Reading the interface between a minibinder and a TIGR00725 family protein

The surface this binder covers on its target, a bacterial TIGR00725 family protein, runs from hydrophobic strand residues across neighbouring helices and loops, with charged side chains scattered among the nonpolar ones. The binder is a 74-residue minibinder with four helices. Every structure and binding effect described here is predicted by computation, not measured.

Target sequence: MGRGVIFLPKFIVGVMGGGENVSAETVQTAYRLGKMIAQKGWVLLCGGRPAGVMEASARGAKDAGGLTVGILPDMDKGGASRYIDIAIATGMGDGRNYINALSSDIVVALPGRAGTVSEIALALKNGRKVILLAFDPGVVFDCYRDEGLLITADTPEEAIRLIEEFCPAR

Starting binder sequence: SEEEFDEMERSVDRMFAMPKDEQARRAEKAIEALGGVMDEEGLAELRRKAARPLDNPEEIKGDLLEIVRQMRAQ

The two are predicted to dock like this:
Amino acid sequence: MGRGVIFLPKFIVGVMGGGENVSAETVQTAYRLGKMIAQKGWVLLCGGRPAGVMEASARGAKDAGGLTVGILPDMDKGGASRYIDIAIATGMGDGRNYINALSSDIVVALPGRAGTVSEIALALKNGRKVILLAFDPGVVFDCYRDEGLLITADTPEEAIRLIEEFCPAR
Amino acid sequence: SEEEFDEMERSVDRMFAMPKDEQARRAEKAIEALGGVMDEEGLAELRRKAARPLDNPEEIKGDLLEIVRQMRAQ
Repeated sequence: MGRGVIFLPKFIVGVMGGGENVSAETVQTAYRLGKMIAQKGWVLLCGGRPAGVMEASARGAKDAGGLTVGILPDMDKGGASRYIDIAIATGMGDGRNYINALSSDIVVALPGRAGTVSEIALALKNGRKVILLAFDPGVVFDCYRDEGLLITADTPEEAIRLIEEFCPAR
Repeated sequence: SEEEFDEMERSVDRMFAMPKDEQARRAEKAIEALGGVMDEEGLAELRRKAARPLDNPEEIKGDLLEIVRQMRAQ
């Protein structure tokens, strides 16, 4: 079924963040964010692997009965987190980040390392709005704050309120 | 640190490691697979958003590497 013509368009929240060596606090924040995304009836979209922020946010969404989408770098779905409902095997490696960023109506980025910062840069350069959740990547992205593409939230609750402001009336 | 910036450059390189035409072909297949999540209108919008970055990957790569260079200078 290649079309969703029989229901209202879904709102998609992309979630980015650290995969390895993420703090327990970051894991808890990702889990809470995922749960709240699902509670709003929004779709959680992530890189789909069973690692760090991706795993925790997907688990939170599933625990609240939400829909999760994973955009995988590999040619097959074997590496997908068990919390991903719809796994898409792109075979694009890290090039899949285009699909993640462009498929998202808005992106929430949690603490991560150099790879996460590079993903944020990719999203912003492609005109995607990004909420930094409890994450300070430094000043390099400050021009995007002036453009209205980049906003900081300190808590999942704040992030959800910001997302609601961007969500189409429905 | 210099190690973190080197890793950022490698991350950018990995994002663009695939030849342009192959990346575009795989992206088109991935977008079609998202038809299980998006309605026809959403899928068409995704295709429109994706066209420019997929047609001009070297420009985006250059912009990202410039961001890394700016971060090193700080």

Each design makes substitutions in the reference, meaning the best binder so far, which at first is the starting sequence.

Q: How does L46N alter the way the binder recognises the target?

A: Predicted recognition worsens. Leu46, in binder helix 3, rests against target Leu102. Asparagine hydrogen-bonds to target Ser103 instead, while binder Ala30 and Ile31 lose contacts. The new bond apparently does not repay the lost nonpolar packing, and Leu46 stays.

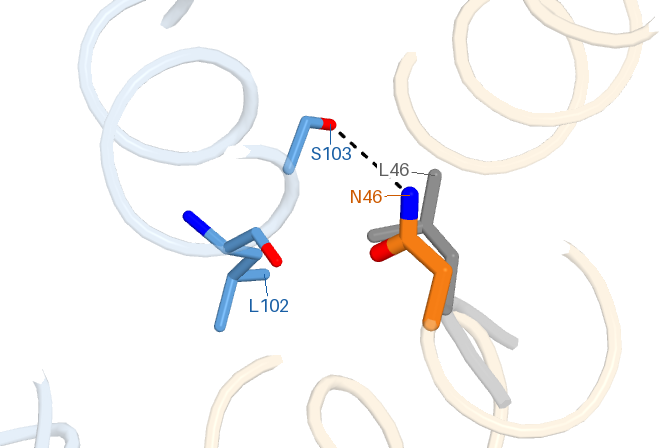
L46N beside target Leu102 and Ser103, with the old side chain gray, the new one orange and target residues blue. Only one of the repeated predictions is pictured each time, with dashes for its possible hydrogen bonds; some don't hold up in repeat predictions, and the text doesn't count them.

Q: Does S11G/M71I leave the binder binding better or worse than the reference?

A: Worse, by prediction, so neither is kept. In helix 4, Met71 reaches target Val117 and Val140, whereas isoleucine reaches only Val140. Binder position 11 merely grazes the target either way, but glycine may loosen helix 1. Either substitution could be responsible.

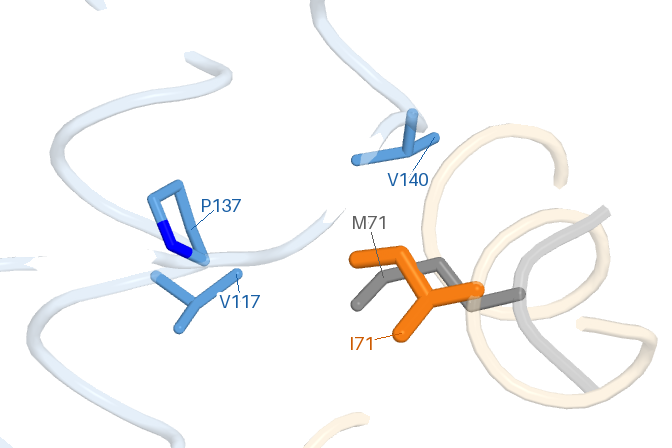
M71I with target Val117, Pro137 and Val140.

Q: Is complex formation favoured or disfavoured by I31V?

A: Disfavoured in the model. Ile31, in helix 2, lies against target Ile99. Valine, one carbon smaller, hardly reaches it, and binder Ala30 loses contact with target Thr90. The extra reach seems useful, and Ile31 remains.

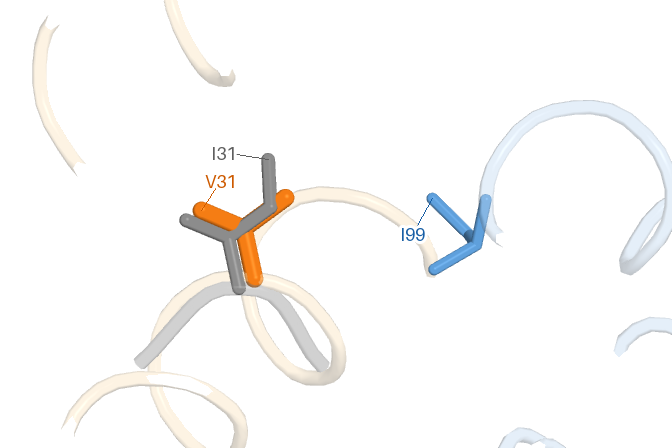
I31V next to target Ile99.

Q: Which word fits the binding of K49E/I60T: stronger or weaker?

A: Stronger, as predicted, and this design becomes the reference. Lys49, in helix 3, puts a positive charge near target Arg128, and glutamate turns that likely repulsion into a salt bridge. In helix 4, Thr60 settles against target Tyr98, which Ile60 only brushes. Both could help, and this design does not separate them.

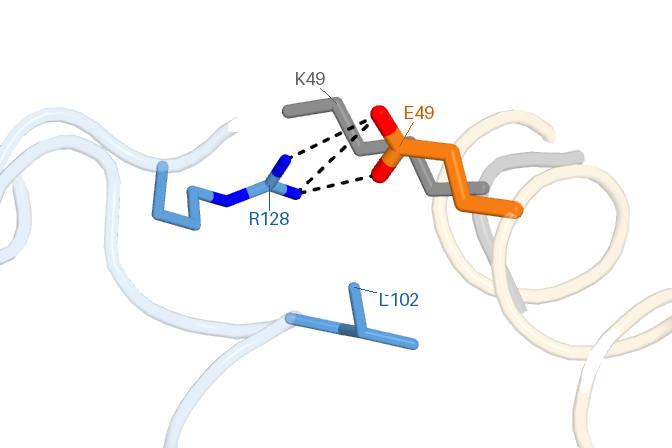
K49E with target Leu102 and Arg128.

Q: How does A27L/L46D alter recognition of the target?

A: Predicted recognition worsens greatly, and the pair is dropped. In helix 2, Ala27 touches target Met92, while the larger leucine meets Ile99. Binder Asp46 gives up target Leu102 and finds no lasting partner. Crowding at 27 and a charge beside a nonpolar surface at 46 are both plausible costs.

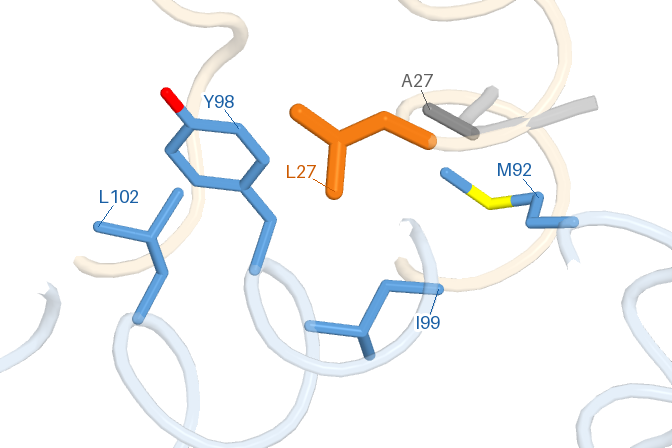
A27L among target Met92, Tyr98, Ile99 and Leu102.

Q: Does L65Y leave binding better or worse than in the reference?

A: Neither; predicted binding looks about equal. Position 65, in helix 4, makes no persistent target contact as leucine or tyrosine, which probably explains the indifference. Binder Glu49 gains contact with target Leu102, but the reference is unchanged.

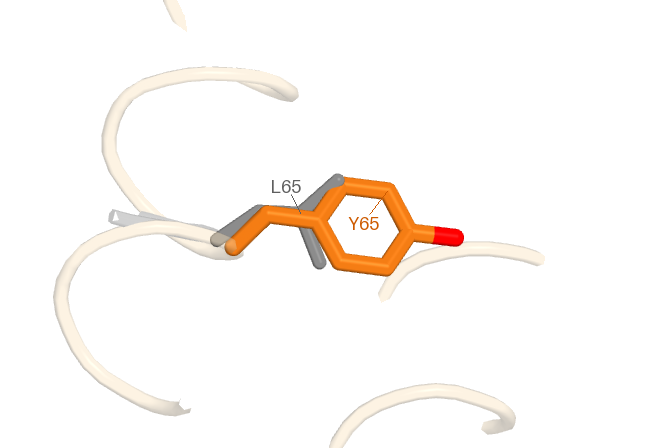
L65Y, with no target residue near enough to be drawn.

Q: Is complex formation favoured or disfavoured by G36P/L65Y?

A: Favoured in the prediction, and both substitutions enter the reference. Gly36, in the loop after helix 2, has no stable partner, whereas proline lies against target Ile86 and may also stiffen the loop. Elsewhere, binder Arg52 gains a hydrogen bond to target Asn126. Tyr65 still has no lasting contact and is neutral alone, so proline is the likely source of the gain.

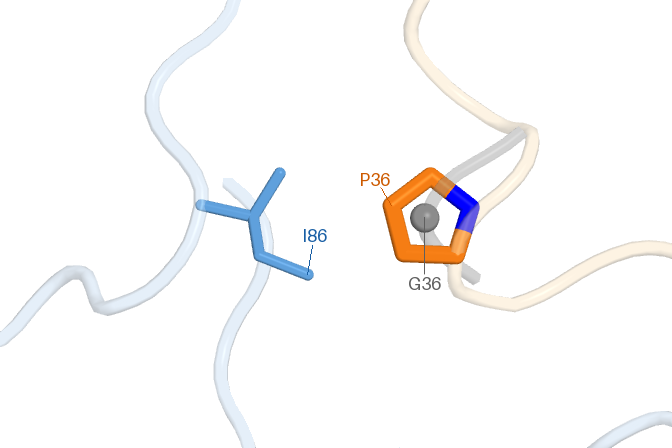
G36P beside target Ile86.

Q: Is binding stronger or weaker with L34F/L64F?

A: Much weaker, by prediction, so the reference stands. Leu34, in helix 2, touches target Ile88, and phenylalanine adds target Leu45, Ile71, Ile99 and Ser103. In helix 4, Phe64 keeps target Leu122 and adds Ser118 and Ala121. However, binder Val37, Met38 and Ile67 each lose a contact, suggesting that one or both rings displace their neighbours.

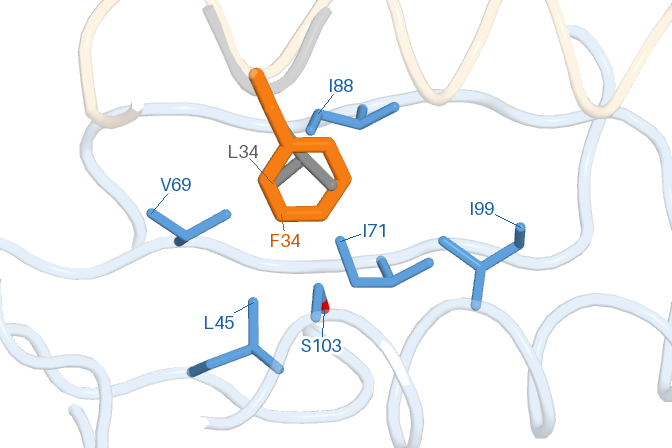
L34F among target Leu45, Val69, Ile71, Ile88, Ile99 and Ser103.

Q: What does M18W/I67M do to recognition of the target?

A: Modelled recognition worsens, and neither is retained. The binder's loop residue Met18 only skims target Gly91 and Met92, while tryptophan hydrogen-bonds to the Gly91 backbone and leans on Met92. In helix 4, Met67 keeps target Phe141 but trades Val140 for Ala121. Hydrogen bonds to target Asp94 and Asn126 also vanish, so the losses may outweigh the gains.

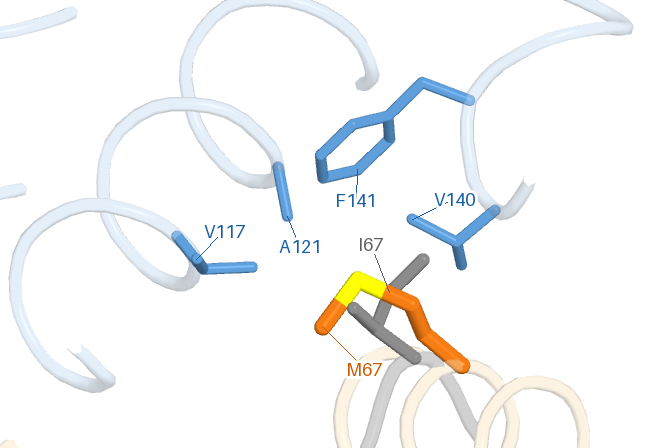
I67M with target Val117, Ala121, Val140 and Phe141.

Q: Does M8Y/M38L make the binder bind better or worse than the reference?

A: Far worse, as computed, and both methionines stay. Met8, in helix 1, covers target Ala114 and Val117, while tyrosine shifts to Val117 and Ser118. The binder's loop residue Met38 meets target Ile12 and Ser103, but leucine scarcely reaches Ile12. Methionine's length and flexibility may matter at either site.

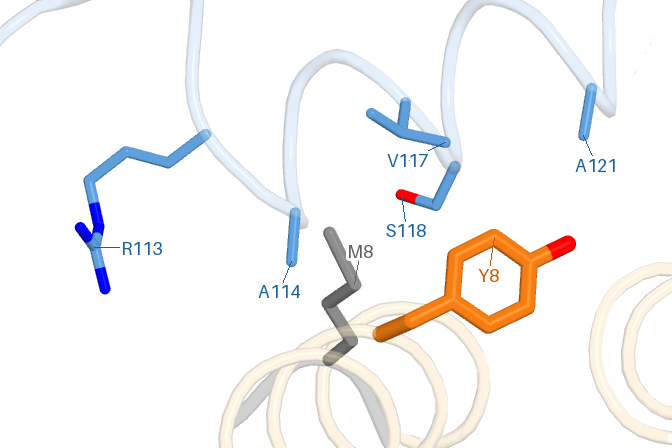
M8Y near target Arg113, Ala114, Val117, Ser118 and Ala121.

Q: Does V37D/R52T favour or disfavour complex formation?

A: Formation is predicted to be strongly disfavoured, and the pair is discarded. In the reference, loop residue Val37 nestles among target Lys10, Ile12, Val43 and Val69, with a backbone hydrogen bond to Lys10. Arg52, in helix 3, bonds to target Asn126. The new design cannot be placed reliably on the target, so its contacts are unknown. A charge in valine's largely hydrophobic site is a plausible but unproven cause.

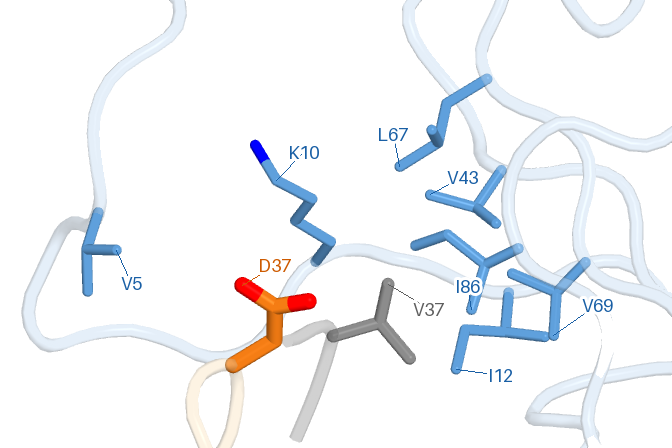
V37D with target residues including Lys10, Ile12, Val43 and Val69.

Q: Which describes binding with R26M/L34W: stronger or weaker?

A: Far weaker in the model, so neither carries forward. In helix 2, Met26 keeps target Met75 and Met92 but loses arginine's hydrogen bond to the Gly91 backbone. Trp34 spreads well beyond target Ile88, reaching Ile12 and bonding to Ser103, while binder Val37 loses Ile12. As with Phe34, crowding is possible, though neither ring is tested alone.

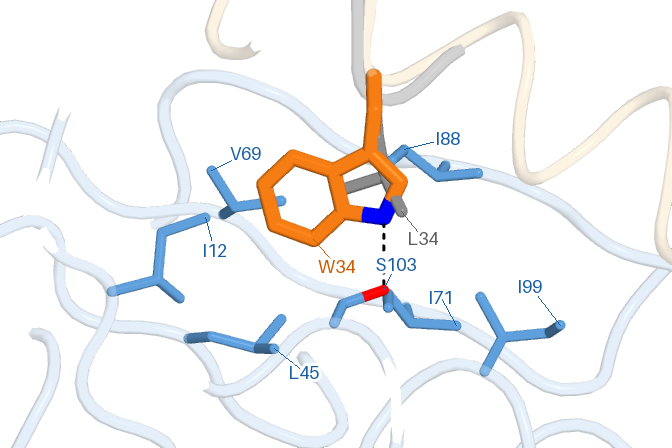
L34W among target Ile12, Leu45, Val69, Ile71, Ile88, Ile99 and Ser103.

Q: How does E49L alter the way the binder recognises the target?

A: Predicted recognition is essentially unchanged, and Glu49 stays. Leucine keeps the contact with target Leu102 but gives up the salt bridge to Arg128. That bridge therefore seems dispensable, and the earlier gain from K49E/I60T may owe more to removing lysine, or to Thr60.

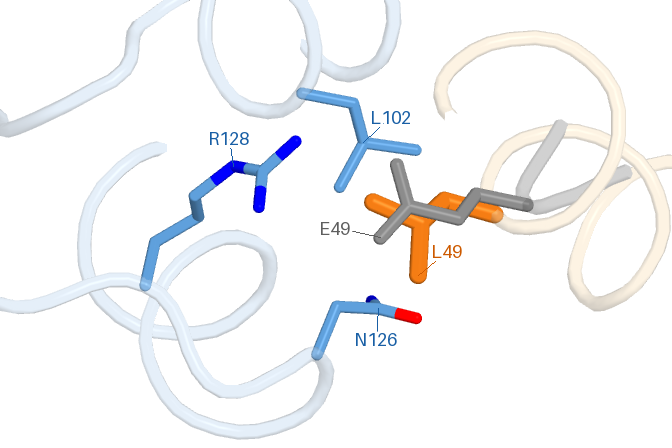
E49L with target Leu102, Asn126 and Arg128.

Q: Does Q70F leave binding better or worse than in the reference?

A: Neither; computed binding is about equal, and Gln70 remains. This helix 4 residue touches target Val140, and phenylalanine adds Val139. Meanwhile, binder Gln74 loses its hydrogen bonds to the backbones of both valines, which may cancel the benefit.

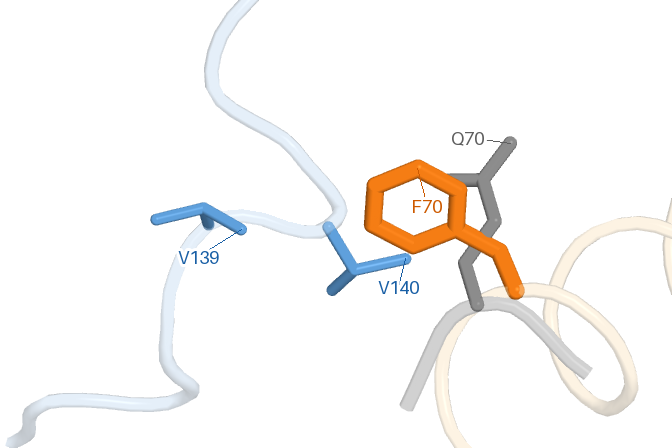
Q70F beside target Val139 and Val140.

Q: Is complex formation favoured or disfavoured by P53I?

A: Favoured, by prediction, and this design becomes the reference. Proline and isoleucine at this helix 3 position both contact target Tyr98, so the local contacts do not explain the gain. Elsewhere, binder Met15 gains target Tyr98 and Leu122, and binder Glu4 gains target Arg113, although the bond to target Asn126 is lost. Replacing proline may let the helices settle differently.

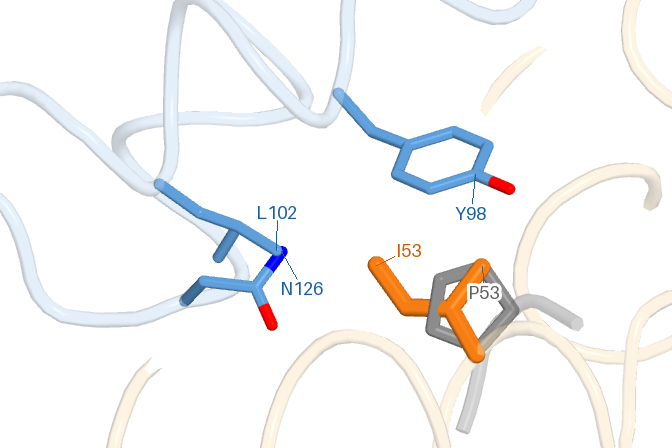
P53I with target Tyr98, Leu102 and Asn126.

The best design overall is G36P/K49E/P53I/I60T/L65Y. It is predicted to bind far better than the starting binder, and its interface is modelled with confidence.

Final binder sequence: SEEEFDEMERSVDRMFAMPKDEQARRAEKAIEALGPVMDEEGLAELRREAARILDNPEETKGDLYEIVRQMRAQ

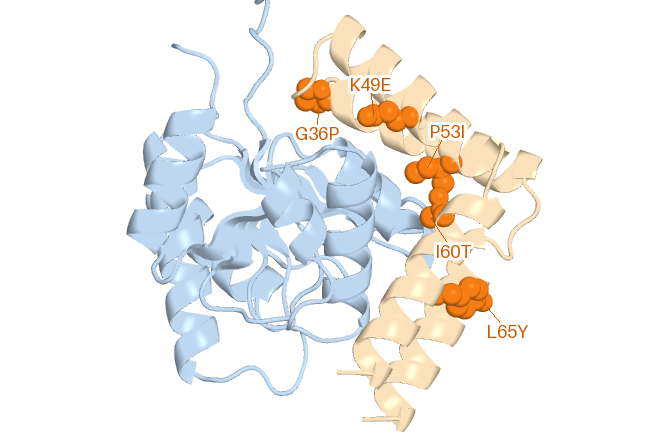
The whole final complex, with the target pale blue, the binder pale orange and side chains that differ from the start as orange spheres.

The predictions favour a binder that covers this target with nonpolar side chains of moderate size. Against the target's strands, these are Leu34 on Ile88, Pro36 on Ile86, and Val37 and Met38 around Ile12. Against its helices, they are Met8 on Ala114 and Val117, Met15 and Ile53 on Tyr98, Leu46 on Leu102 and Leu64 on Leu122. Binder Ile67 and Met71 cover target Val140, and binder position 31 does better with isoleucine than valine.

Polar contacts complete the modelled interface: binder Ser11 and Arg14 meet target Asp94, binder Arg26 bonds to the target's Gly91 backbone, and binder Glu4 and Asp63 pair with target Arg113 and Lys125. Near target Arg128, binder position 49 accepts glutamate or leucine, while a positive charge is probably best avoided.

The predictions argue against a polar side chain at binder position 46. Less certainly, because the evidence comes from paired substitutions, they also argue against a charge at 37 and aromatic rings at 8, 34 or 64. Extra contacts at one position are no assurance of better predicted binding when other residues lose theirs.